# Editing a nanobody against a MarR family regulator

Our target is a MarR family winged helix-turn-helix transcriptional regulator from Actinomycetes.

Target sequence: MIENSDAVDGGVGPLSAYREAVDAKYGAGSRYGVALHLMRVERHVGATIESVLRQYKLSRPQWSVLTILHLAPATRIPLGRIATALQVHGTIITNAVDRLAVLGLAERVVDPGDRRSVLAIITDDGERCVDDIMTKLAEQQFGLKELAARDIGTLSRILNTVCPEE

Starting nanobody, numbered sequentially along the chain: QVQLVESGGGLVQAGGSLRLSCAASGSSLDLYIMGWYRQAPGKQRDFLAVIIGRGRTGYADSVKGRFTISRDNAKNTAYLQMNSLKVEDTAVYYCAATSLASPSRKYWGQGTQVTVSS

Backbone model:
């Protein structure tokens, strides 16, 4: 039986026994255990991000749209471009932009060159909101507080080996 | 997706200047962060400069004040102006594009050689 919460036992709980059984049968138990643990770490980092976003009444898709608008070189971006880039259905982006507009963080405008196309624009409040959220996330070290600077460097190197940035 | 081609490298005397270009094709750079890196023989690839949003820039300490990154979105091109070049700047220079939508995804050019002679 797999219990993803038993890592606190220092590796002697039920996940450790499951990892040993998988290793005995398939020869890959330690790698399987690491894979499961990586998924838990991802959820931990995600929860840190979401806890800050809740303070600003933002969802993850709304945050993604807002950061794209903040960081992009263009001031107006077609919703379809955002949807394609994020690999999500266009309705998700339309709903996210509509919510951001209700919050005063972004606006919708009709593309003067194509009246069937809608552009998103970040507002001054939206710009400040991104800066505020990023500041708070940095204060929480993005959920990685328990790692010393050396450990961050080691982890970054290991992750790049498994899934290179390039 | 996006394809990057560096140009402008070559041989230059110490103290001189070069301007590198990174032309993009296959996709617009409007949703990408642009950066420059270099790799000397036998060394790891080093970060040099990044340009984000509407002109925010960041530089490695080793090149700050001497190198300037810029971009021209209408031409789908990023640039690295390198002044006061030193022999230790000799390396292959790479441009990179980082997706704003998927920031762990990075695209690289083929590199252009810069050689600084004394």
């Amino acid at each position: 039986m797999i219990e993803n919460s038993d890592a606190v036992d220092g590796g002697v709980g039920p996940l450790s026994a499951y990892r040993e059984a998988v290793d005995a049968k398939y020869g890959a138990g330690s790698r399987y255990g690491v894979a499961l643990h990586l998924m838990r770490v991802e959820r931990h980092v995600g929860a840190t991000i979401e806890s800050v976003l809740r303070q600003y009444k933002l969802s993850r898709p709304q945050w993604s749209v807002l950061t794209i608008l903040h960081l992009a070189p263009a001031t107006r971006i077609p919703l379809g471009r955002i949807a394609t880039a994020l690999q999500v259905h266009g309705t998700i982006i339309t709903n996210a932009v509509d919510r951001l507009a209700v919050l005063g963080l972004a606006e919708r405008v009709v593309d003067p060159g194509d009246r069937r196309s809608v552009l998103a624009i970040i507002t001054d409040d939206g710009e400040r909101c991104v800066d505020d959220i990023m500041t708070k996330l940095a204060e929480q070290q993005f959920g990685l507080k328990e790692l010393a600077a050396r450990d961050i460097g080691t982890l970054s190197r290991i992750l790049n080996t498994v899934c290179p940035e390039e | 997706q996006v394809q990057l081609v560096e140009s402008g490298g070559g041989l230059v005397q110490a103290g001189g200047s070069l301007r590198l270009s990174c032309a993009a094709s296959g996709s617009s750079l409007d949703l990408y962060i642009m950066g420059w890196y270099r790799q000397a023989p036998g060394k790891q690839r080093d970060f040099l400069a990044v340009i984000i949003g509407r002109g925010r820039t960041g530089y490695a300490d080793s090149v700050k004040g001497r190198f300037t990154i810029s971009r021209d979105n209408a031409k789908n091109t990023a640039y690295l102006q390198m002044n006061s070049l030193k022999v230790e700047d000799t390396a292959v220079y790479y441009c990179a594009a980082t997706s704003l939508a998927s920031p762990s995804r990075k695209y690289w050019g083929q590199g252009t050689q810069v050689t600084v002679s004394s």

Every structure and binding outcome here is a prediction drawn from computer-built interfaces, and none is measured.

## Trial 1: Positions 54 and 104

We begin with serine in place of the binder's Arg54 and histidine in place of its Ser104. Arg54, in the CDR2 loop, rests against the target's Pro73 and forms a salt bridge with Glu127. Ser104, in CDR3, only grazes the target's Glu165.

Against the target, this form is predicted to perform far worse than the running best, our starting design. No reliable complex emerges. Losing the salt bridge is a plausible cause, but this trial alone cannot separate the edits.

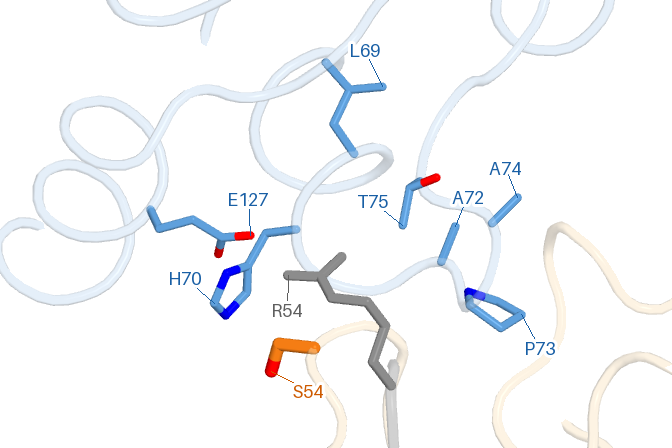
Serine in place of Arg54, with the old side chain gray, the new one orange, and target residues including Pro73 and Glu127 blue. Each close-up shows one of several predicted models, with close polar atoms joined by dashes; the text follows the consensus of the predictions, so the two can differ.

## Trial 2: Position 100

Now consider phenylalanine in place of Leu100, a CDR3 residue that nestles against the target's Leu71 and Ala72.

Swapping in phenylalanine is expected to leave the nanobody a far weaker binder, so leucine stays. The binding arrangement becomes uncertain. Both side chains are hydrophobic, which suggests a problem of size or shape.

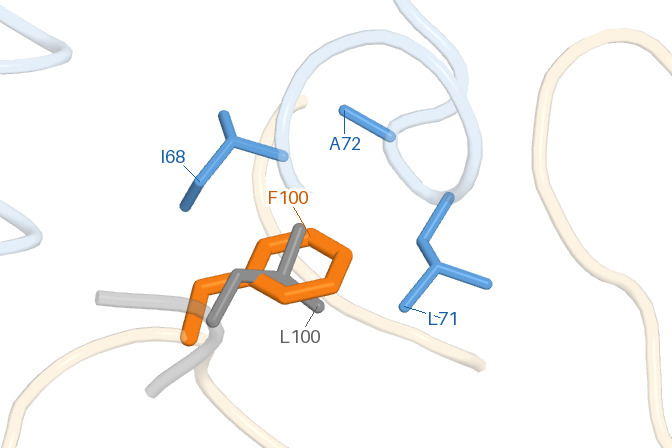
Phenylalanine in place of Leu100, beside the target's Ile68, Leu71 and Ala72.

## Trial 3: Position 100

What about tryptophan in place of Leu100, at the same contact with the target's Leu71 and Ala72?

Predicted binding deteriorates sharply, and we keep leucine. There is no dependable structure to inspect, but I infer that this patch has little room for a rigid aromatic ring.

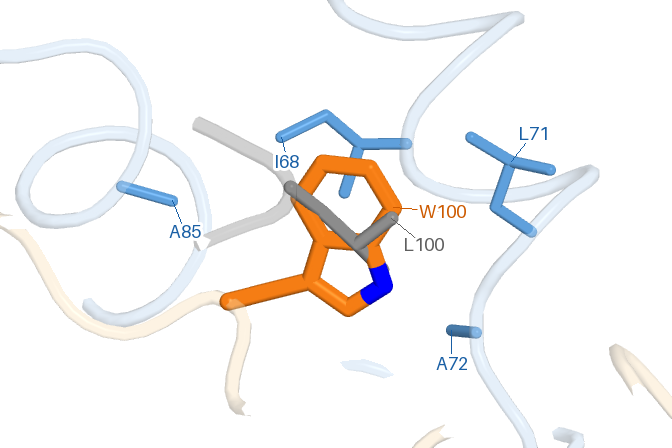
Tryptophan in place of Leu100, with the target's Ile68, Leu71, Ala72 and Ala85.

## Trial 4: Position 53

Next comes glutamine in place of Gly53, in CDR2. The glycine's backbone hydrogen-bonds to the backbone of the target's Leu71.

This variant is computed to be strongly affinity-lowering and is dropped. Its placement on the target is unresolved. Glycine lets backbones approach closely, and a side chain may prevent that.

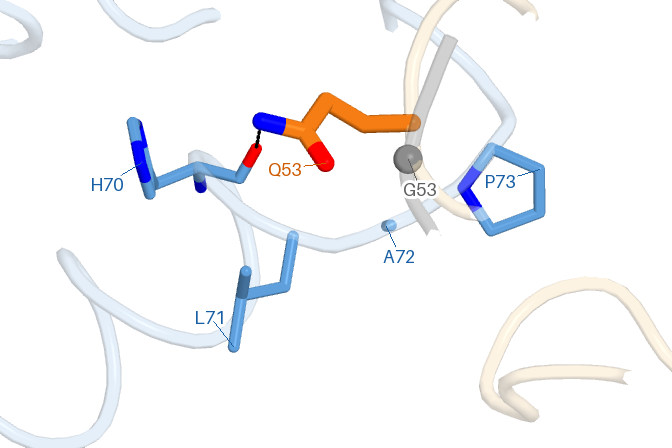
Glutamine in place of Gly53, near the target's His70 through Pro73.

## Trial 5: Position 104

Here is histidine in place of Ser104 on its own, where serine skims the target's Glu165.

The expected effect on affinity is essentially none, and the running best stands. Histidine merely brushes the target's Glu165 and Glu166. Its harmlessness here points to the loss of Arg54 as the trouble in trial 1.

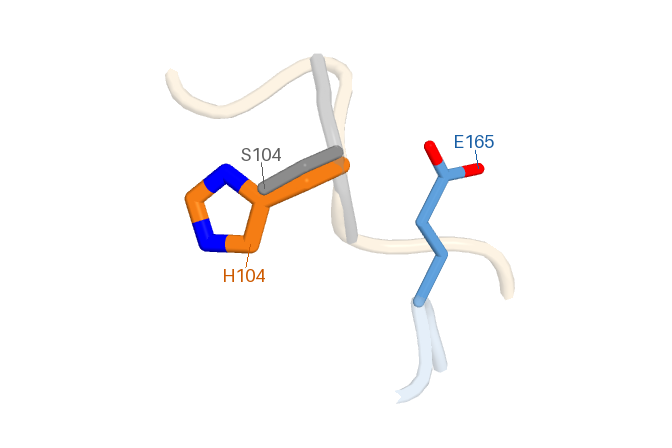
Histidine in place of Ser104, beside the target's Glu165.

## Trial 6: Position 106

Further along CDR3, we have alanine in place of Lys106, which makes faint contact with the target's Glu165 and Glu166.

The alanine form is predicted to perform worse than the running best, so lysine remains. Its contacts cannot be read reliably. Perhaps lysine's positive charge attracts the target's acidic tail even without close packing.

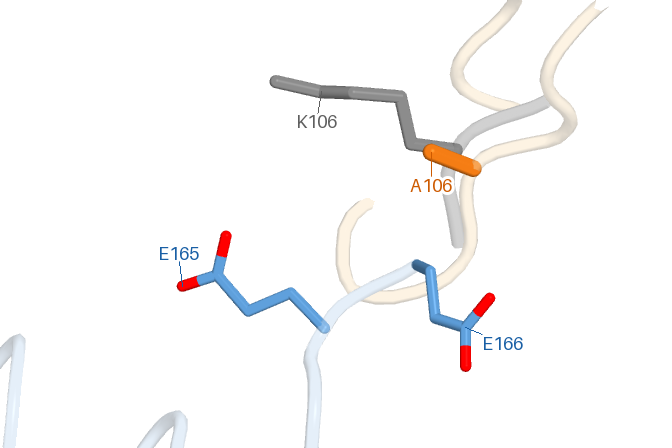
Alanine in place of Lys106, with the target's Glu165 and Glu166.

## Trial 7: Positions 52 and 54

Back in CDR2, take tyrosine in place of Ile52 together with serine in place of Arg54. Ile52 leans on the target's Leu71, while Arg54 meets its Pro73 and Glu127.

Swapping in this pair is predicted to give a much weaker binder, and neither edit is kept. No convincing complex appears. Removing Arg54 could be enough to explain that, so we cannot judge tyrosine separately.

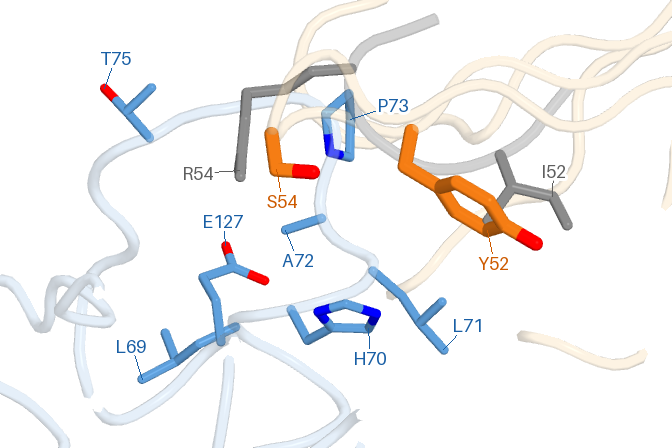
Tyrosine in place of Ile52 and serine in place of Arg54, near the target's Leu71, Pro73 and Glu127.

## Trial 8: Position 30

We move to CDR1, with serine in place of Asp30, which forms a salt bridge with the target's Arg81.

Modelled binding deteriorates greatly, so aspartate stays. The complex is too uncertain to interpret, but a short, neutral serine probably gives up the Arg81 interaction and offers nothing in return.

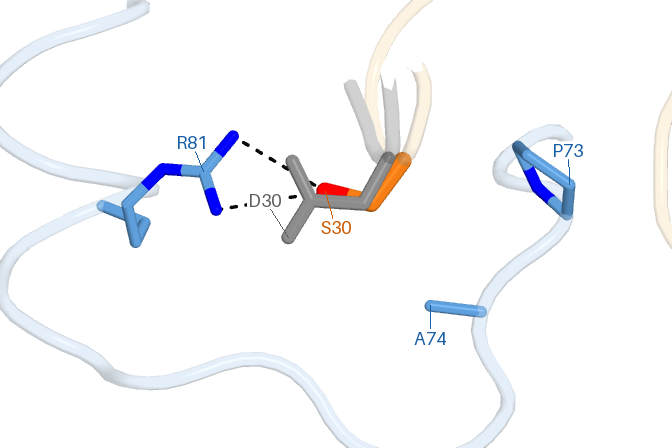
Serine in place of Asp30, with the target's Pro73, Ala74 and Arg81.

## Trial 9: Position 53

Now try valine in place of Gly53, the backbone partner of the target's Leu71.

This variant is predicted to lower affinity severely, and glycine is retained. Like glutamine, valine yields no trustworthy arrangement. With polar and hydrophobic replacements both faring badly, I suspect this position needs glycine's smallness or backbone freedom.

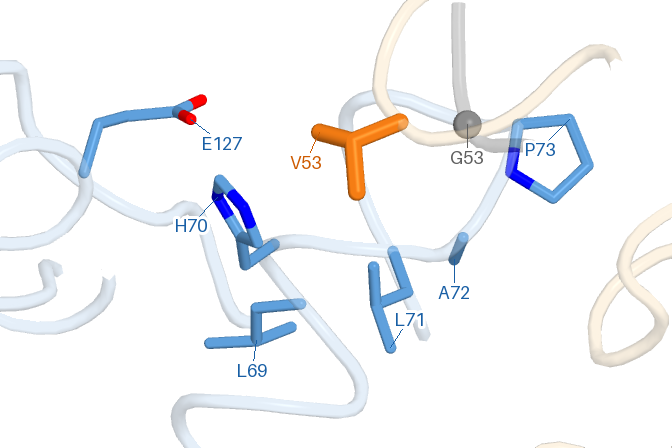
Valine in place of Gly53, near the target's Leu69 through Pro73 and Glu127.

## Trial 10: Positions 29 and 100

This trial puts isoleucine in place of both Leu29 and Leu100. Leu29, in CDR1, just reaches the target's Pro73, and Leu100 lies against its Leu71 and Ala72.

The predicted effect on affinity is detrimental, so both leucines stay. Ile100 keeps its partners and adds the target's Ile68, but Ile29 has no lasting contact. The binder's Leu31 also leaves the target's Ile77, and its Asn73 leaves Pro73. Branching nearer the backbone may shift the loops, though either edit could be responsible.

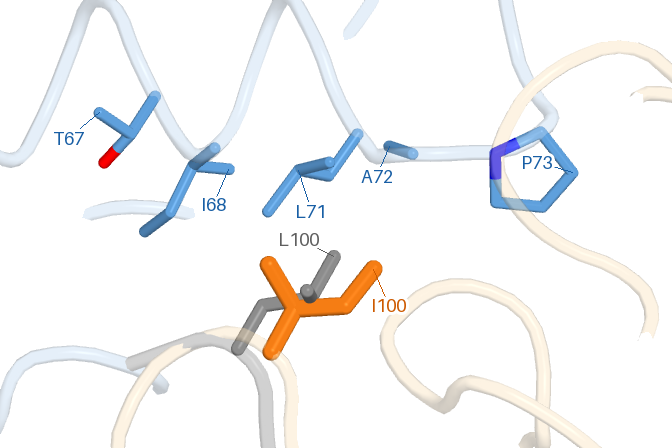
Isoleucine in place of Leu100, among target residues including Ile68, Leu71 and Ala72.

## Trial 11: Position 101

Next is aspartate in place of Ala101, a CDR3 residue touching the target's Ala85 and Leu86.

Against the target, the aspartate form is predicted to perform better, and it becomes the running best. Asp101 keeps only the Ala85 contact. Elsewhere, the binder's Ser102 gains a backbone hydrogen bond with Ala85, and its Arg56 meets the target's His70 and forms a salt bridge with Glu127. The binder's Arg54 and Asn73 lose their packing against Pro73. The benefit may come from this broader resettling.

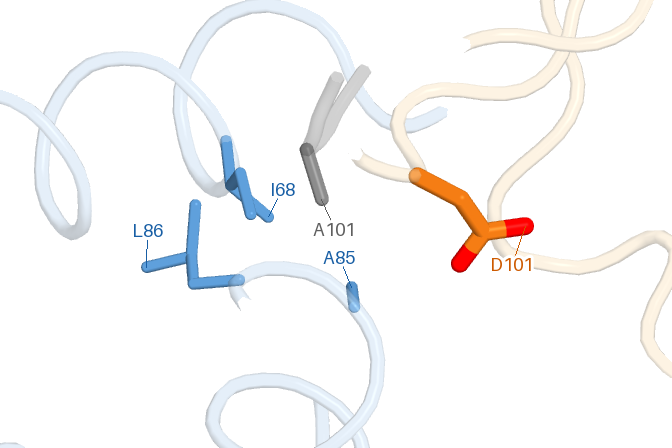
Aspartate in place of Ala101, with the target's Ile68, Ala85 and Leu86.

## Trial 12: Position 30

On that background, consider methionine in place of Asp30, the salt-bridge partner of the target's Arg81.

Swapping in methionine is expected to make a stronger binder, and we carry it forward. Met30 lies along the target's Pro78 and Arg81, and its backbone hydrogen-bonds to that of Ala74. Unlike serine, a long nonpolar side chain apparently repays the lost charge with packing.

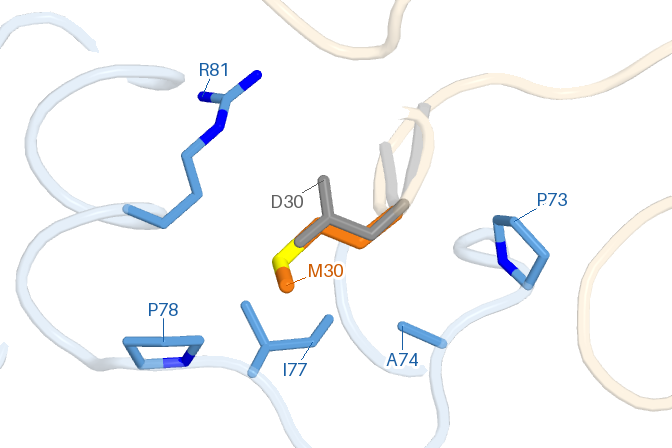
Methionine in place of Asp30, near the target's Ala74, Pro78 and Arg81.

## Trial 13: Positions 28 and 104

Now we have aspartate in place of Ser28 and alanine in place of Ser104. Ser28, in CDR1, has no consistent partner, while Ser104 currently grazes the target's Glu166.

Predicted binding improves, and both edits join the running best. Asp28 rests against the target's Arg81 and forms a salt bridge with it. Ala104 brushes Glu165 and Glu166, and the binder's Leu100 gains the target's Ile68. The new charge pair is an attractive explanation, but neither edit is tested alone.

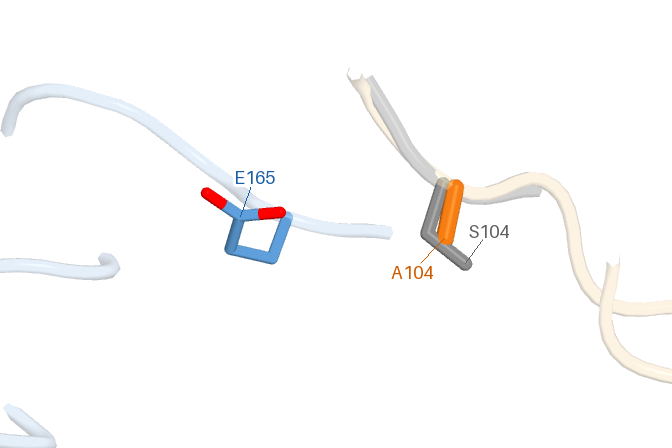
Alanine in place of Ser104, beside the target's Glu165.

## Trial 14: Position 32

What about leucine in place of Tyr32? This CDR1 tyrosine has only glancing contact with the target's Pro73.

The variant is computed to be strongly affinity-lowering, so tyrosine stays. Leucine still grazes Pro73, but the binder's Asp28 and Met30 lose their packing against Arg81, and its Ser102 loses the backbone bond to Ala85. New contacts, from Arg54 to the target's Thr75 and from Ala104 to its Glu165, evidently do not compensate. The direct contact explains little, and tyrosine may instead brace the binding loops.

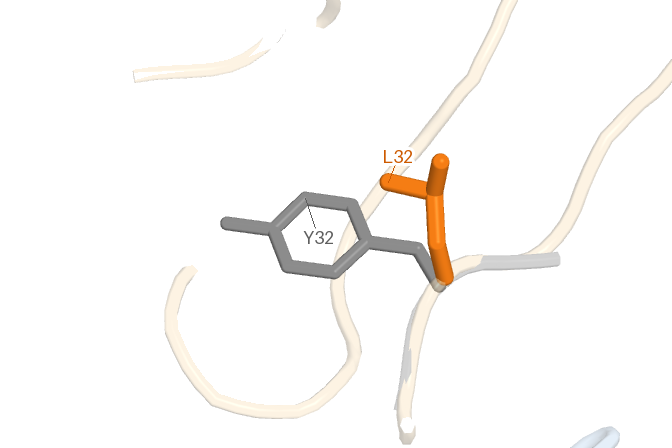
Leucine in place of Tyr32, with no target residue near enough to show.

## Trial 15: Positions 30 and 104

Take aspartate in place of Met30 and serine in place of Ala104. Met30 engages the target's Ala74, Pro78 and Arg81, while Ala104 skims its Glu165 and Glu166.

The expected effect on affinity is detrimental, and neither edit is kept. Asp30 touches Ala74 and preserves the backbone bond, but engages neither Pro78 nor Arg81. Ser104 just reaches Glu165. The binder's Arg56 gains a salt bridge with the target's Asp131, while its Leu100 loses Ile68. Reduced nonpolar packing may be the cost, though we cannot apportion it between the edits.

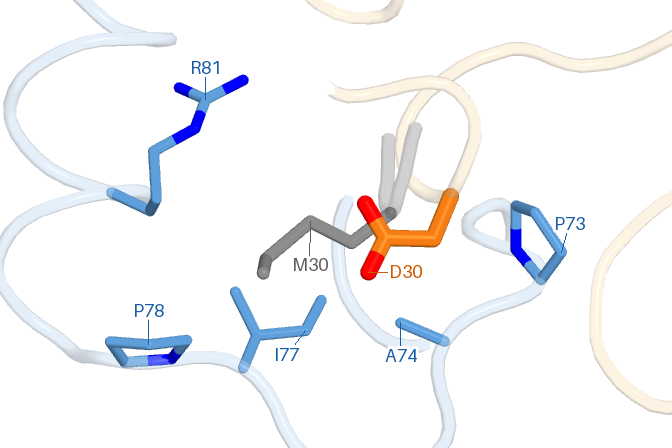
Aspartate in place of Met30, near the target's Ala74, Pro78 and Arg81.

## What this target wants

The best design overall comes from trial 13 and carries Asp28, Met30, Asp101 and Ala104. It is predicted to bind far better than the start, with a confidently modelled interface.

Final sequence: QVQLVESGGGLVQAGGSLRLSCAASGSDLMLYIMGWYRQAPGKQRDFLAVIIGRGRTGYADSVKGRFTISRDNAKNTAYLQMNSLKVEDTAVYYCAATSLDSPARKYWGQGTQVTVSS

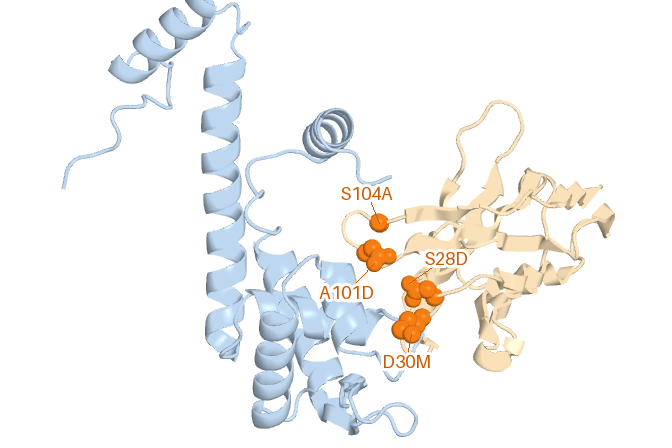
The whole final complex, with the target pale blue, the binder pale orange and the changed side chains as orange spheres.

Around the target's Arg81, the predictions favor both negative charge and nonpolar packing. In the final model, the binder's Asp28 and Asp101 supply salt bridges, Met30 and Leu31 supply packing, and Ser102 hydrogen-bonds to the target's Ala85 and Gln87 nearby.

Around the target's Leu71, they favor aliphatic side chains at binder positions 52 and 100, with glycine at 53. Toward its acidic residues they favor positive charge, with Arg54 and Arg56 facing Glu127 and Lys106 facing Glu166.

They disfavor aromatic rings at binder position 100, added bulk at 53, serine at 30, and removing the charge at 54 or 106. They also favor keeping Tyr32, however little of the target it touches.